Client: The target is the intracellular proteinase inhibitor BsuPI domain-containing protein.

Target sequence: MIKILPFLMLLIGQTHEGIDFKANKDVVSSKESVCFTIINKSEETVQLPSPHPWYIVDKEGKIIYSPMSIQVIVDLKPNTIKQWCWDQKDGSEVYVKPGQYEVKTHIYISKKKYEMRVEFEIKGE

Starting minibinder: NNMRRKFEDKRRVFERVQRRFPGEERLREIFEEIERAFQEDPFDAEDFIEKTDLLFELLLELRDQ

Here is the predicted structure of the unmutated complex.
Amino acid sequence: MIKILPFLMLLIGQTHEGIDFKANKDVVSSKESVCFTIINKSEETVQLPSPHPWYIVDKEGKIIYSPMSIQVIVDLKPNTIKQWCWDQKDGSEVYVKPGQYEVKTHIYISKKKYEMRVEFEIKGE
Amino acid sequence: NNMRRKFEDKRRVFERVQRRFPGEERLREIFEEIERAFQEDPFDAEDFIEKTDLLFELLLELRDQ
């Protein structure tokens, strides 16, 4: 049991109401594309730090893949969405092992940074 | 390999940005930190992303000027 549940809630970062970050499936098969979407239901424009601002972490919090996309301002207007997919290959183009993962991203609203994340599982065959 | 090629794309974009803000030393300083972080062994991806976020925050500031 985790005695740190109250502190865990404080550590998961800030979210912004009206902005959702979702995985298309909570559980995927090995080598199946993992797709995820930012949904801007708010009245504010969201700034993304690149065309591919997301990165994949394992259960220990280690970053196993980053698209390393160029740094340009990408605006996500109110009532729009943006979707991306990951092929389950790490930075060395090697398929990752089955297990628990997160996709994380940083977004900006009125120059304030927010962290968004969603968990998913890759099942073994 | 793939990460190395993608970092070279960032370098090209940075060079274009620097030409738009030629007197902005903070851009050069941040990019030098990013380049050092990319070359670090072992590679610290969290530190690298943090530094690239700082570059983005500066770009956001410069756009609003």

Consultant: All structures and binding outcomes here are computed predictions, not laboratory measurements.

Client: What happens with Lys10Trp in the binder's first helix and Leu60Phe in its third?

Consultant: This mutant greatly underperforms the starting design in silico. Originally, Lys10 rests against target Met68 and hydrogen-bonds to the target's Ser69 backbone, while Leu60 meets target Gln47 and Ile73. With both aromatics, no reliable binding pose emerges. Their bulk may be hard to accommodate, but neither can be blamed individually. The starting design remains the baseline.

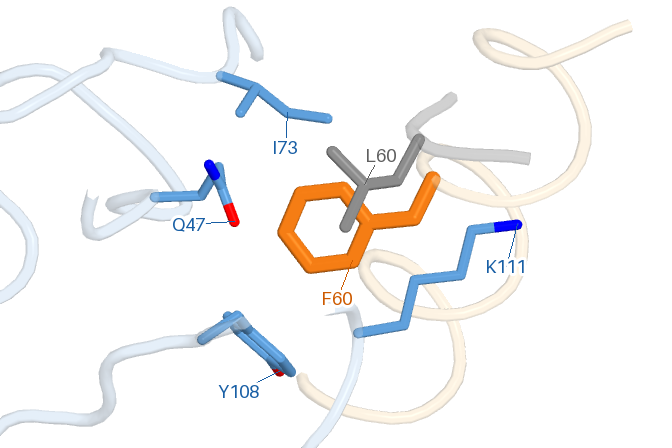
Leu60Phe near target Gln47, Ile73, Tyr108 and Lys111, with the old side chain gray, the new one orange and target residues blue. Each close-up shows one of several predicted models, with close polar atoms joined by dashes; the text counts only contacts that most of the models share.

Client: What about Thr52Asp, in helix 3?

Consultant: It outperforms the baseline in silico and is carried forward. Threonine only grazes target Gln71, whereas aspartate hydrogen-bonds to it. A carboxylate is a good acceptor for glutamine's amide, which plausibly outweighs the lost packing of binder Lys10 on target Met68 and binder Asp53 on target His106.

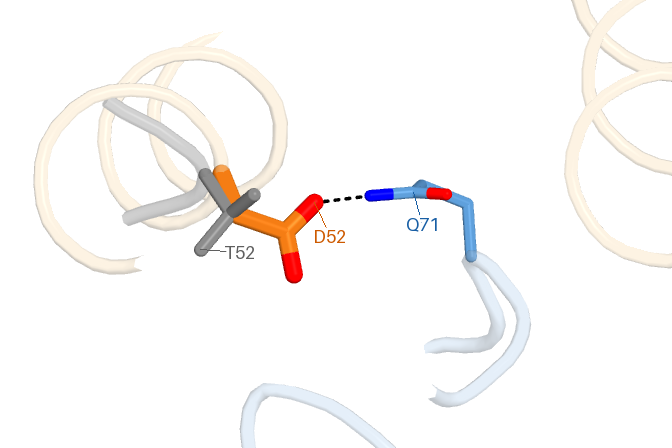
Thr52Asp beside target Gln71.

Client: And Phe7Leu in helix 1 with Leu55Phe in helix 3?

Consultant: The pair underperforms in silico and is dropped. Leu7 loses phenylalanine's contact with target Met68, while Phe55 lies against target Gln71 as leucine does. Other contacts rearrange: binder Lys6 gains a hydrogen bond to target Ser66, and binder Lys10 loses its bond to target Ser69. Either substitution could be responsible.

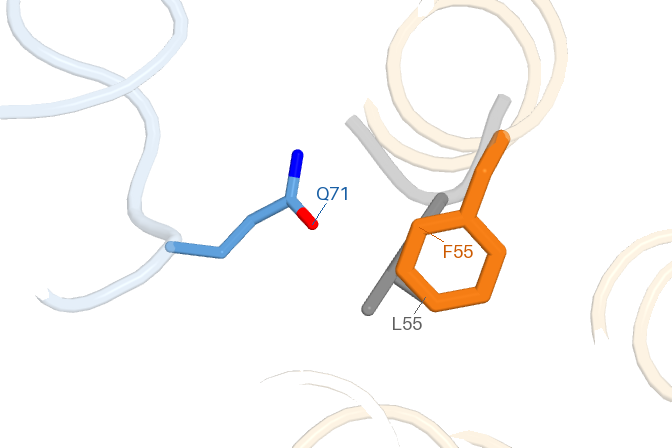
Leu55Phe beside target Gln71.

Client: How does Ile49Glu fare, in helix 3?

Consultant: It underperforms by a wide margin in silico. Isoleucine sits against target Tyr55, and with glutamate the binder cannot be placed confidently. The likely cost is putting a charge where a nonpolar side chain covers an aromatic ring.

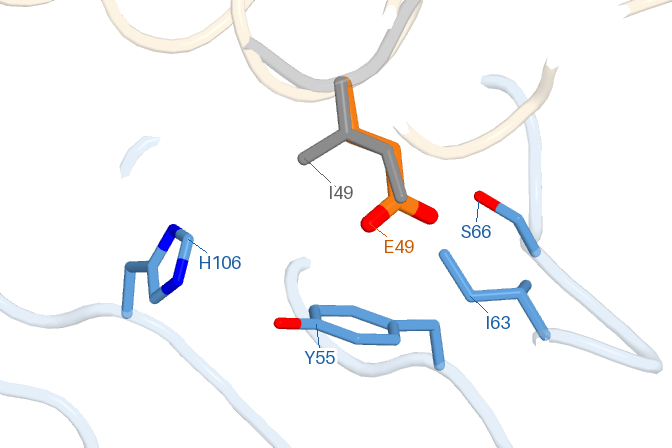
Ile49Glu overlaid on the baseline pose, with target Tyr55, Ile63, Ser66 and His106.

Client: What does Leu59Val do, farther along that helix?

Consultant: This mutant underperforms in silico, so leucine stays. Leu59 packs against target Gln71, but valine merely brushes target Ile73. It is probably too short to fill the space, and its beta-branched shape is generally less suited to a helix.

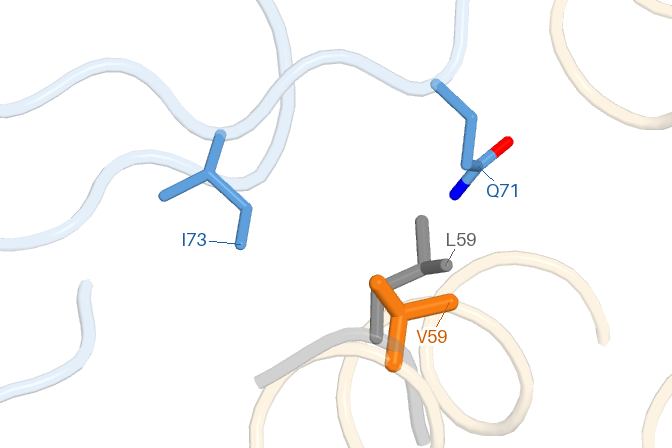
Leu59Val with target Gln71 and Ile73.

Client: And Lys6Phe, in helix 1?

Consultant: In silico, it heavily underperforms the baseline. Lysine lies against target Met68, while the mutant has no dependable pose. Although aromatic rings often pair well with methionine, this spot may need a flexible chain with a polar tip.

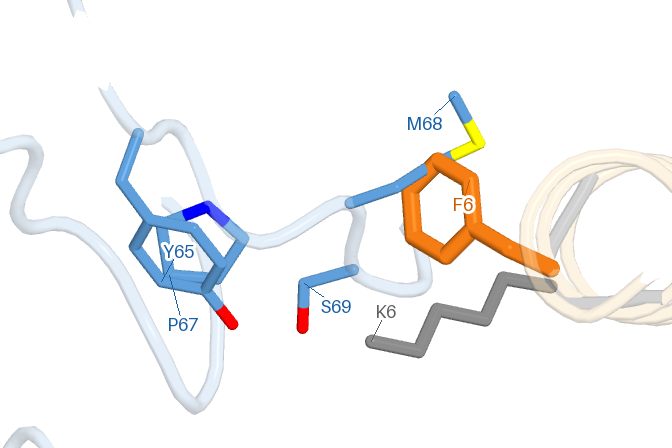
Lys6Phe overlaid on the baseline pose, with target Tyr65, Pro67, Met68 and Ser69.

Client: What about Lys10Arg, one turn along?

Consultant: It greatly outperforms the baseline in silico and joins Asp52 in the design. In the baseline, lysine hydrogen-bonds to the target's Ser69 backbone and to Gln71. Arginine keeps the backbone bond and packs against Gln71, so its broad, flat guanidinium group may fit this target loop better. Nearby, binder Asn2 and Arg5 gain contact with target Met68, and Asn2 bonds to the target's Ser66 backbone. Binder Phe7 and Phe38 lose Met68, and binder Val13 loses target Ile70. That rearrangement may contribute too.

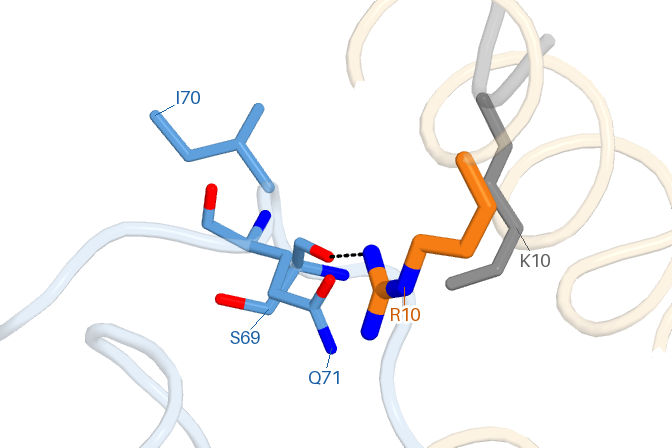
Lys10Arg with target Ser69, Ile70 and Gln71, the old binder overlaid on the new pose.

Client: How about Leu27Ala in helix 2 together with Ile49Leu in helix 3?

Consultant: Together they outperform the baseline in silico, and both are kept. Position 27 has no consistent target contact either way. Leu49 exchanges isoleucine's packing on target Tyr55 for glancing contacts with target Tyr55, Ile63 and Ser66. These contacts don't explain the gain, and neither substitution can be credited alone.

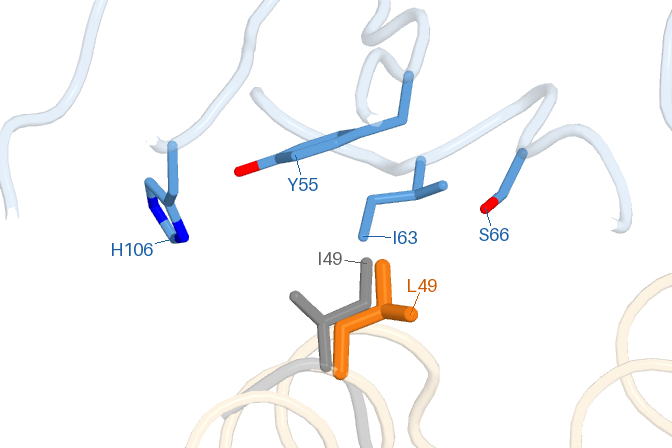
Ile49Leu among target Tyr55, Ile63, Ser66 and His106.

Client: What happens with Glu57Leu, in helix 3?

Consultant: It underperforms severely in silico. Glutamate packs against target Tyr108, hydrogen-bonds to it and forms a salt bridge with target Lys113. Leucine can make neither polar interaction, which may be why the mutant lacks a convincing pose.

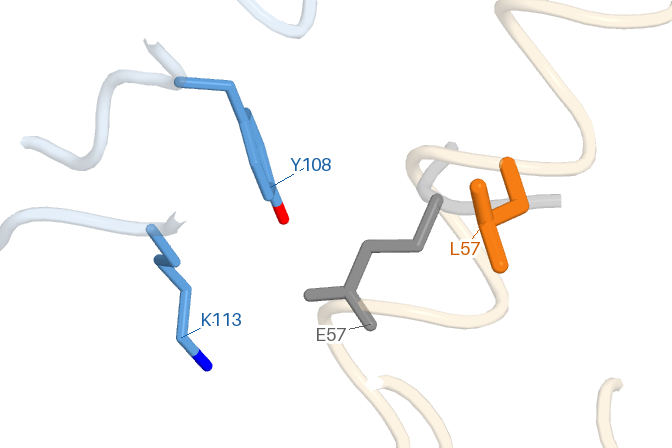
Glu57Leu beside target Tyr108 and Lys113.

Client: And Arg16Gly, in helix 1?

Consultant: It roughly matches the baseline in silico and is not adopted. Arginine only skims target Gln71, and glycine makes no lasting contact, so this side chain appears to add little to predicted binding.

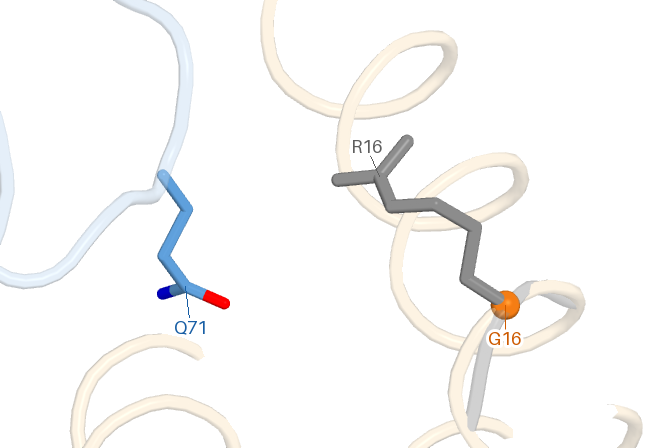
Arg16Gly near target Gln71.

Client: What does Arg10Gln do?

Consultant: That mutant underperforms sharply in silico. Arginine's hydrogen bond to the target's Ser69 backbone and its packing on target Gln71 give way to an uncertain pose. Glutamine can donate hydrogen bonds too, but it is shorter than lysine or arginine and neutral, suggesting that reach, positive charge or both matter here.

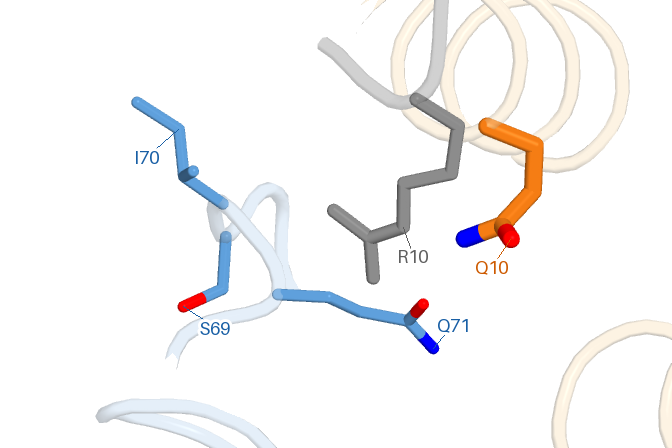
Arg10Gln with target Ser69, Ile70 and Gln71.

Client: How does Leu55Met compare, in helix 3?

Consultant: It is about level with the baseline in silico, and leucine stays. Both side chains rest against target Gln71, so a flexible nonpolar residue of similar size seems to serve equally well.

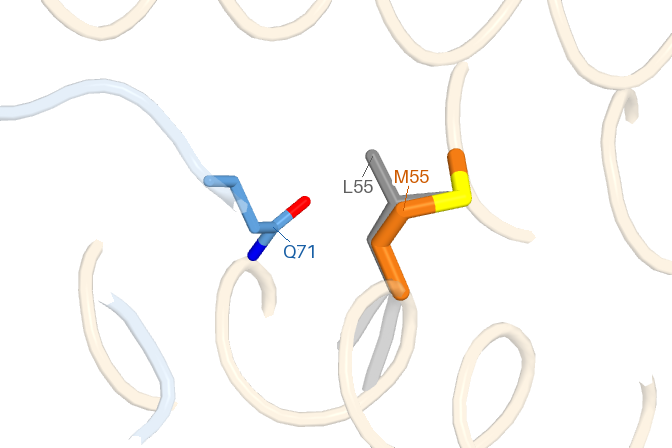
Leu55Met beside target Gln71.

Client: What about Glu57Trp?

Consultant: In silico, it underperforms by a large margin. No trustworthy pose remains in place of glutamate's contacts with target Tyr108 and Lys113. Tryptophan could in principle stack on tyrosine, but it cannot form the salt bridge and may be too bulky.

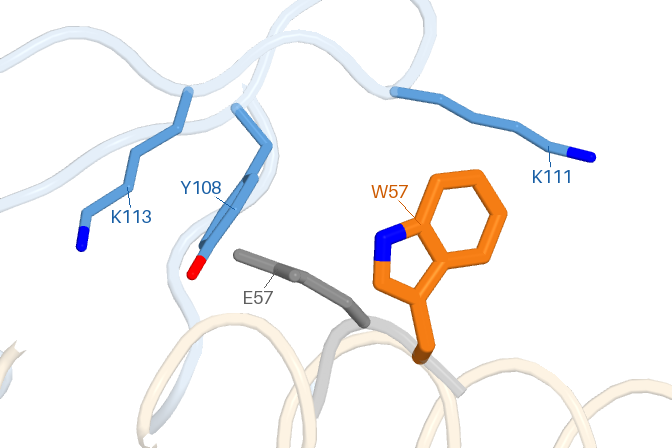
Glu57Trp with target Tyr108, Lys111 and Lys113.

Client: And Asp53Asn, one turn earlier in that helix?

Consultant: The result is essentially a tie in silico, so aspartate is retained. Asparagine preserves the hydrogen bond to target His106 but gives up the salt bridge to target Lys113. The charge seems dispensable here, perhaps because binder Glu57 also pairs with that lysine.

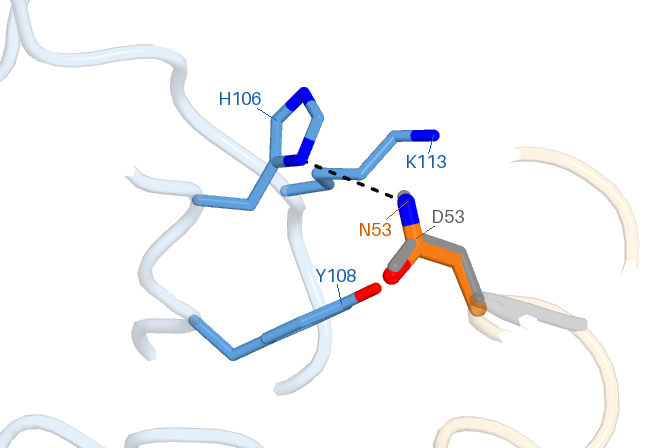
Asp53Asn with target His106, Tyr108 and Lys113.

Client: How does Glu57Lys fare?

Consultant: It greatly underperforms the baseline in silico. Lysine still lies against target Tyr108, but loses both the hydrogen bond to it and the salt bridge with target Lys113. Reversing the charge probably turns that attraction into repulsion.

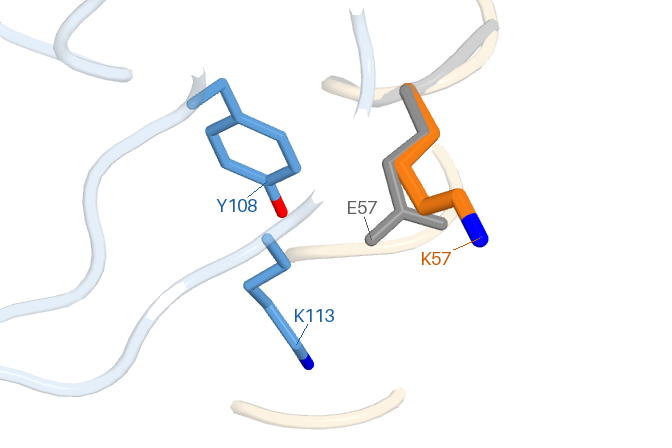
Glu57Lys beside target Tyr108 and Lys113.

Client: And Glu57Val?

Consultant: Valine underperforms in silico, though less severely than leucine, tryptophan or lysine. It keeps the packing on target Tyr108, and binder Leu60 gains contact with target Lys111, but glutamate's hydrogen bond and salt bridge are gone. Packing apparently cannot replace them. The contacts don't settle why valine is tolerated better than leucine.

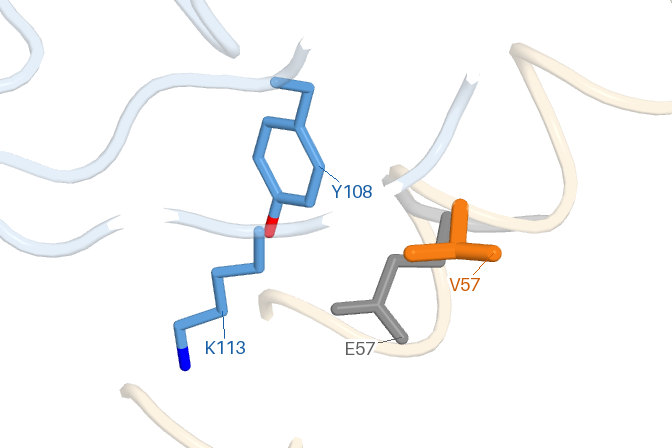
Glu57Val beside target Tyr108 and Lys113.

Client: What happens with Ala45Arg, early in helix 3?

Consultant: The mutant underperforms in silico, so alanine stays. Both residues pack against target Ile63. Arginine adds a hydrogen bond to that residue's backbone, and binder Glu46 also comes into contact with it. The added contacts don't explain the decline, although confining a long, charged side chain may cost more than they return.

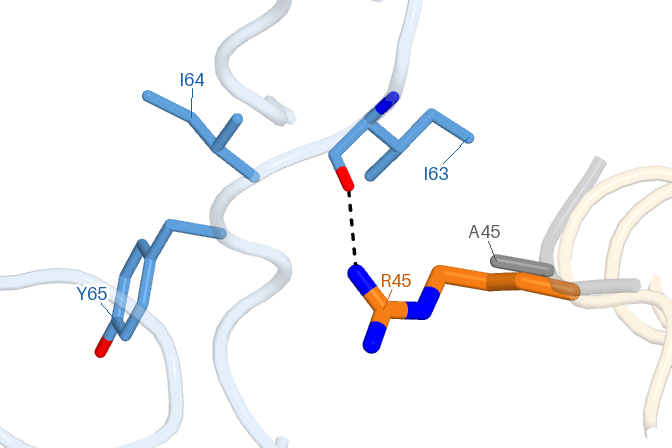
Ala45Arg with target Ile63, Ile64 and Tyr65.

Client: How about Glu57Asp with Leu60Ile, both in helix 3?

Consultant: This pair underperforms in silico and is not kept. Aspartate retains the hydrogen bond to target Tyr108 and the salt bridge with target Lys113, but packs against the lysine instead of the tyrosine. Ile60 keeps leucine's contacts with target Gln47, Ile73 and Tyr108 and adds target Lys111. Among other shifts, binder Asp9 loses target Met68, and binder Asp52 loses its backbone hydrogen bond to target Gln71. The shorter acid or the beta-branched isoleucine may reseat the helix, but their effects cannot be separated.

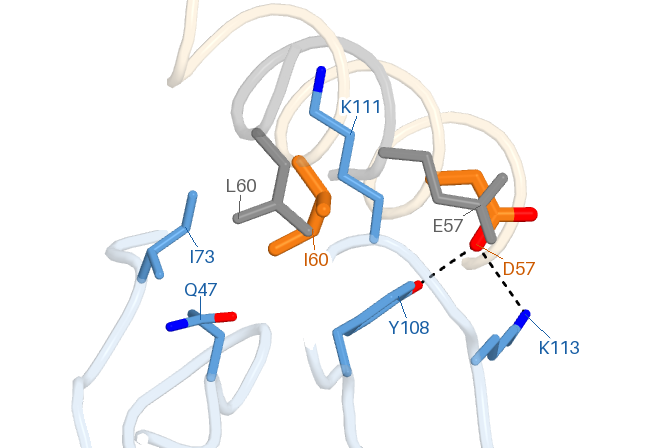
Glu57Asp and Leu60Ile with target Gln47, Ile73, Tyr108, Lys111 and Lys113.

Client: Which design comes out best overall?

Consultant: The one carrying Lys10Arg, Leu27Ala, Ile49Leu and Thr52Asp. It far outperforms the starting design in silico, with a confidently predicted interface.

Its sequence is: NNMRRKFEDRRRVFERVQRRFPGEERAREIFEEIERAFQEDPFDAEDFLEKDDLLFELLLELRDQ

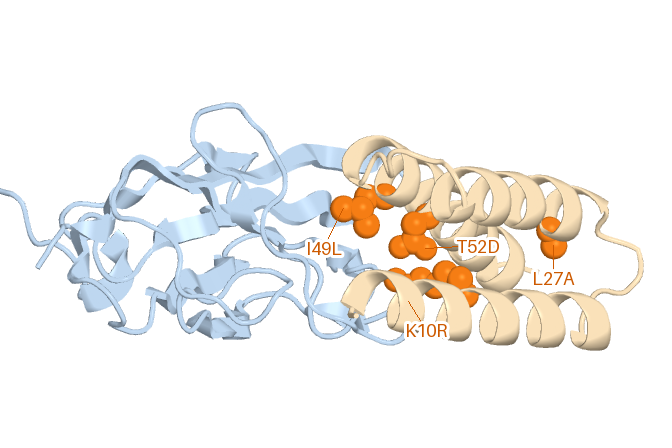
The final complex, with the target pale blue, the binder pale orange and side chains that differ from the start as orange spheres.

Client: So what does this target want from a binder?

Consultant: The predictions favor an interface built on helices 1 and 3. Helix 1 follows the target loop from Ser66 to Gln71, using binder Asn2, Arg5, Lys6, Asp9 and Arg10 for hydrogen bonds and packing. Arginine is the best residue tried at position 10, and lysine is much preferred to phenylalanine at 6.

On helix 3, they favor surrounding target Gln71 with aspartate at 52, leucine or methionine at 55 and leucine at 59. Glutamate at 57 suits target Tyr108 and Lys113, while 53 can bond to target His106 as either an acid or an amide. Alanine at 45 and a nonpolar residue at 49 are preferred. Binder Phe56 and Leu60 cover the patch around target Ile73 and Tyr108, and binder Arg63 and Asp64 form salt bridges with target Asp75 and Lys111, respectively, though no mutant isolates these four.

The predictions argue against removing or reversing the charge at 57, placing glutamate at 49 or arginine at 45, and shortening the side chains at 10 or 59. They also suggest caution with new aromatic rings at the interface, since every mutant introducing one underperforms in silico.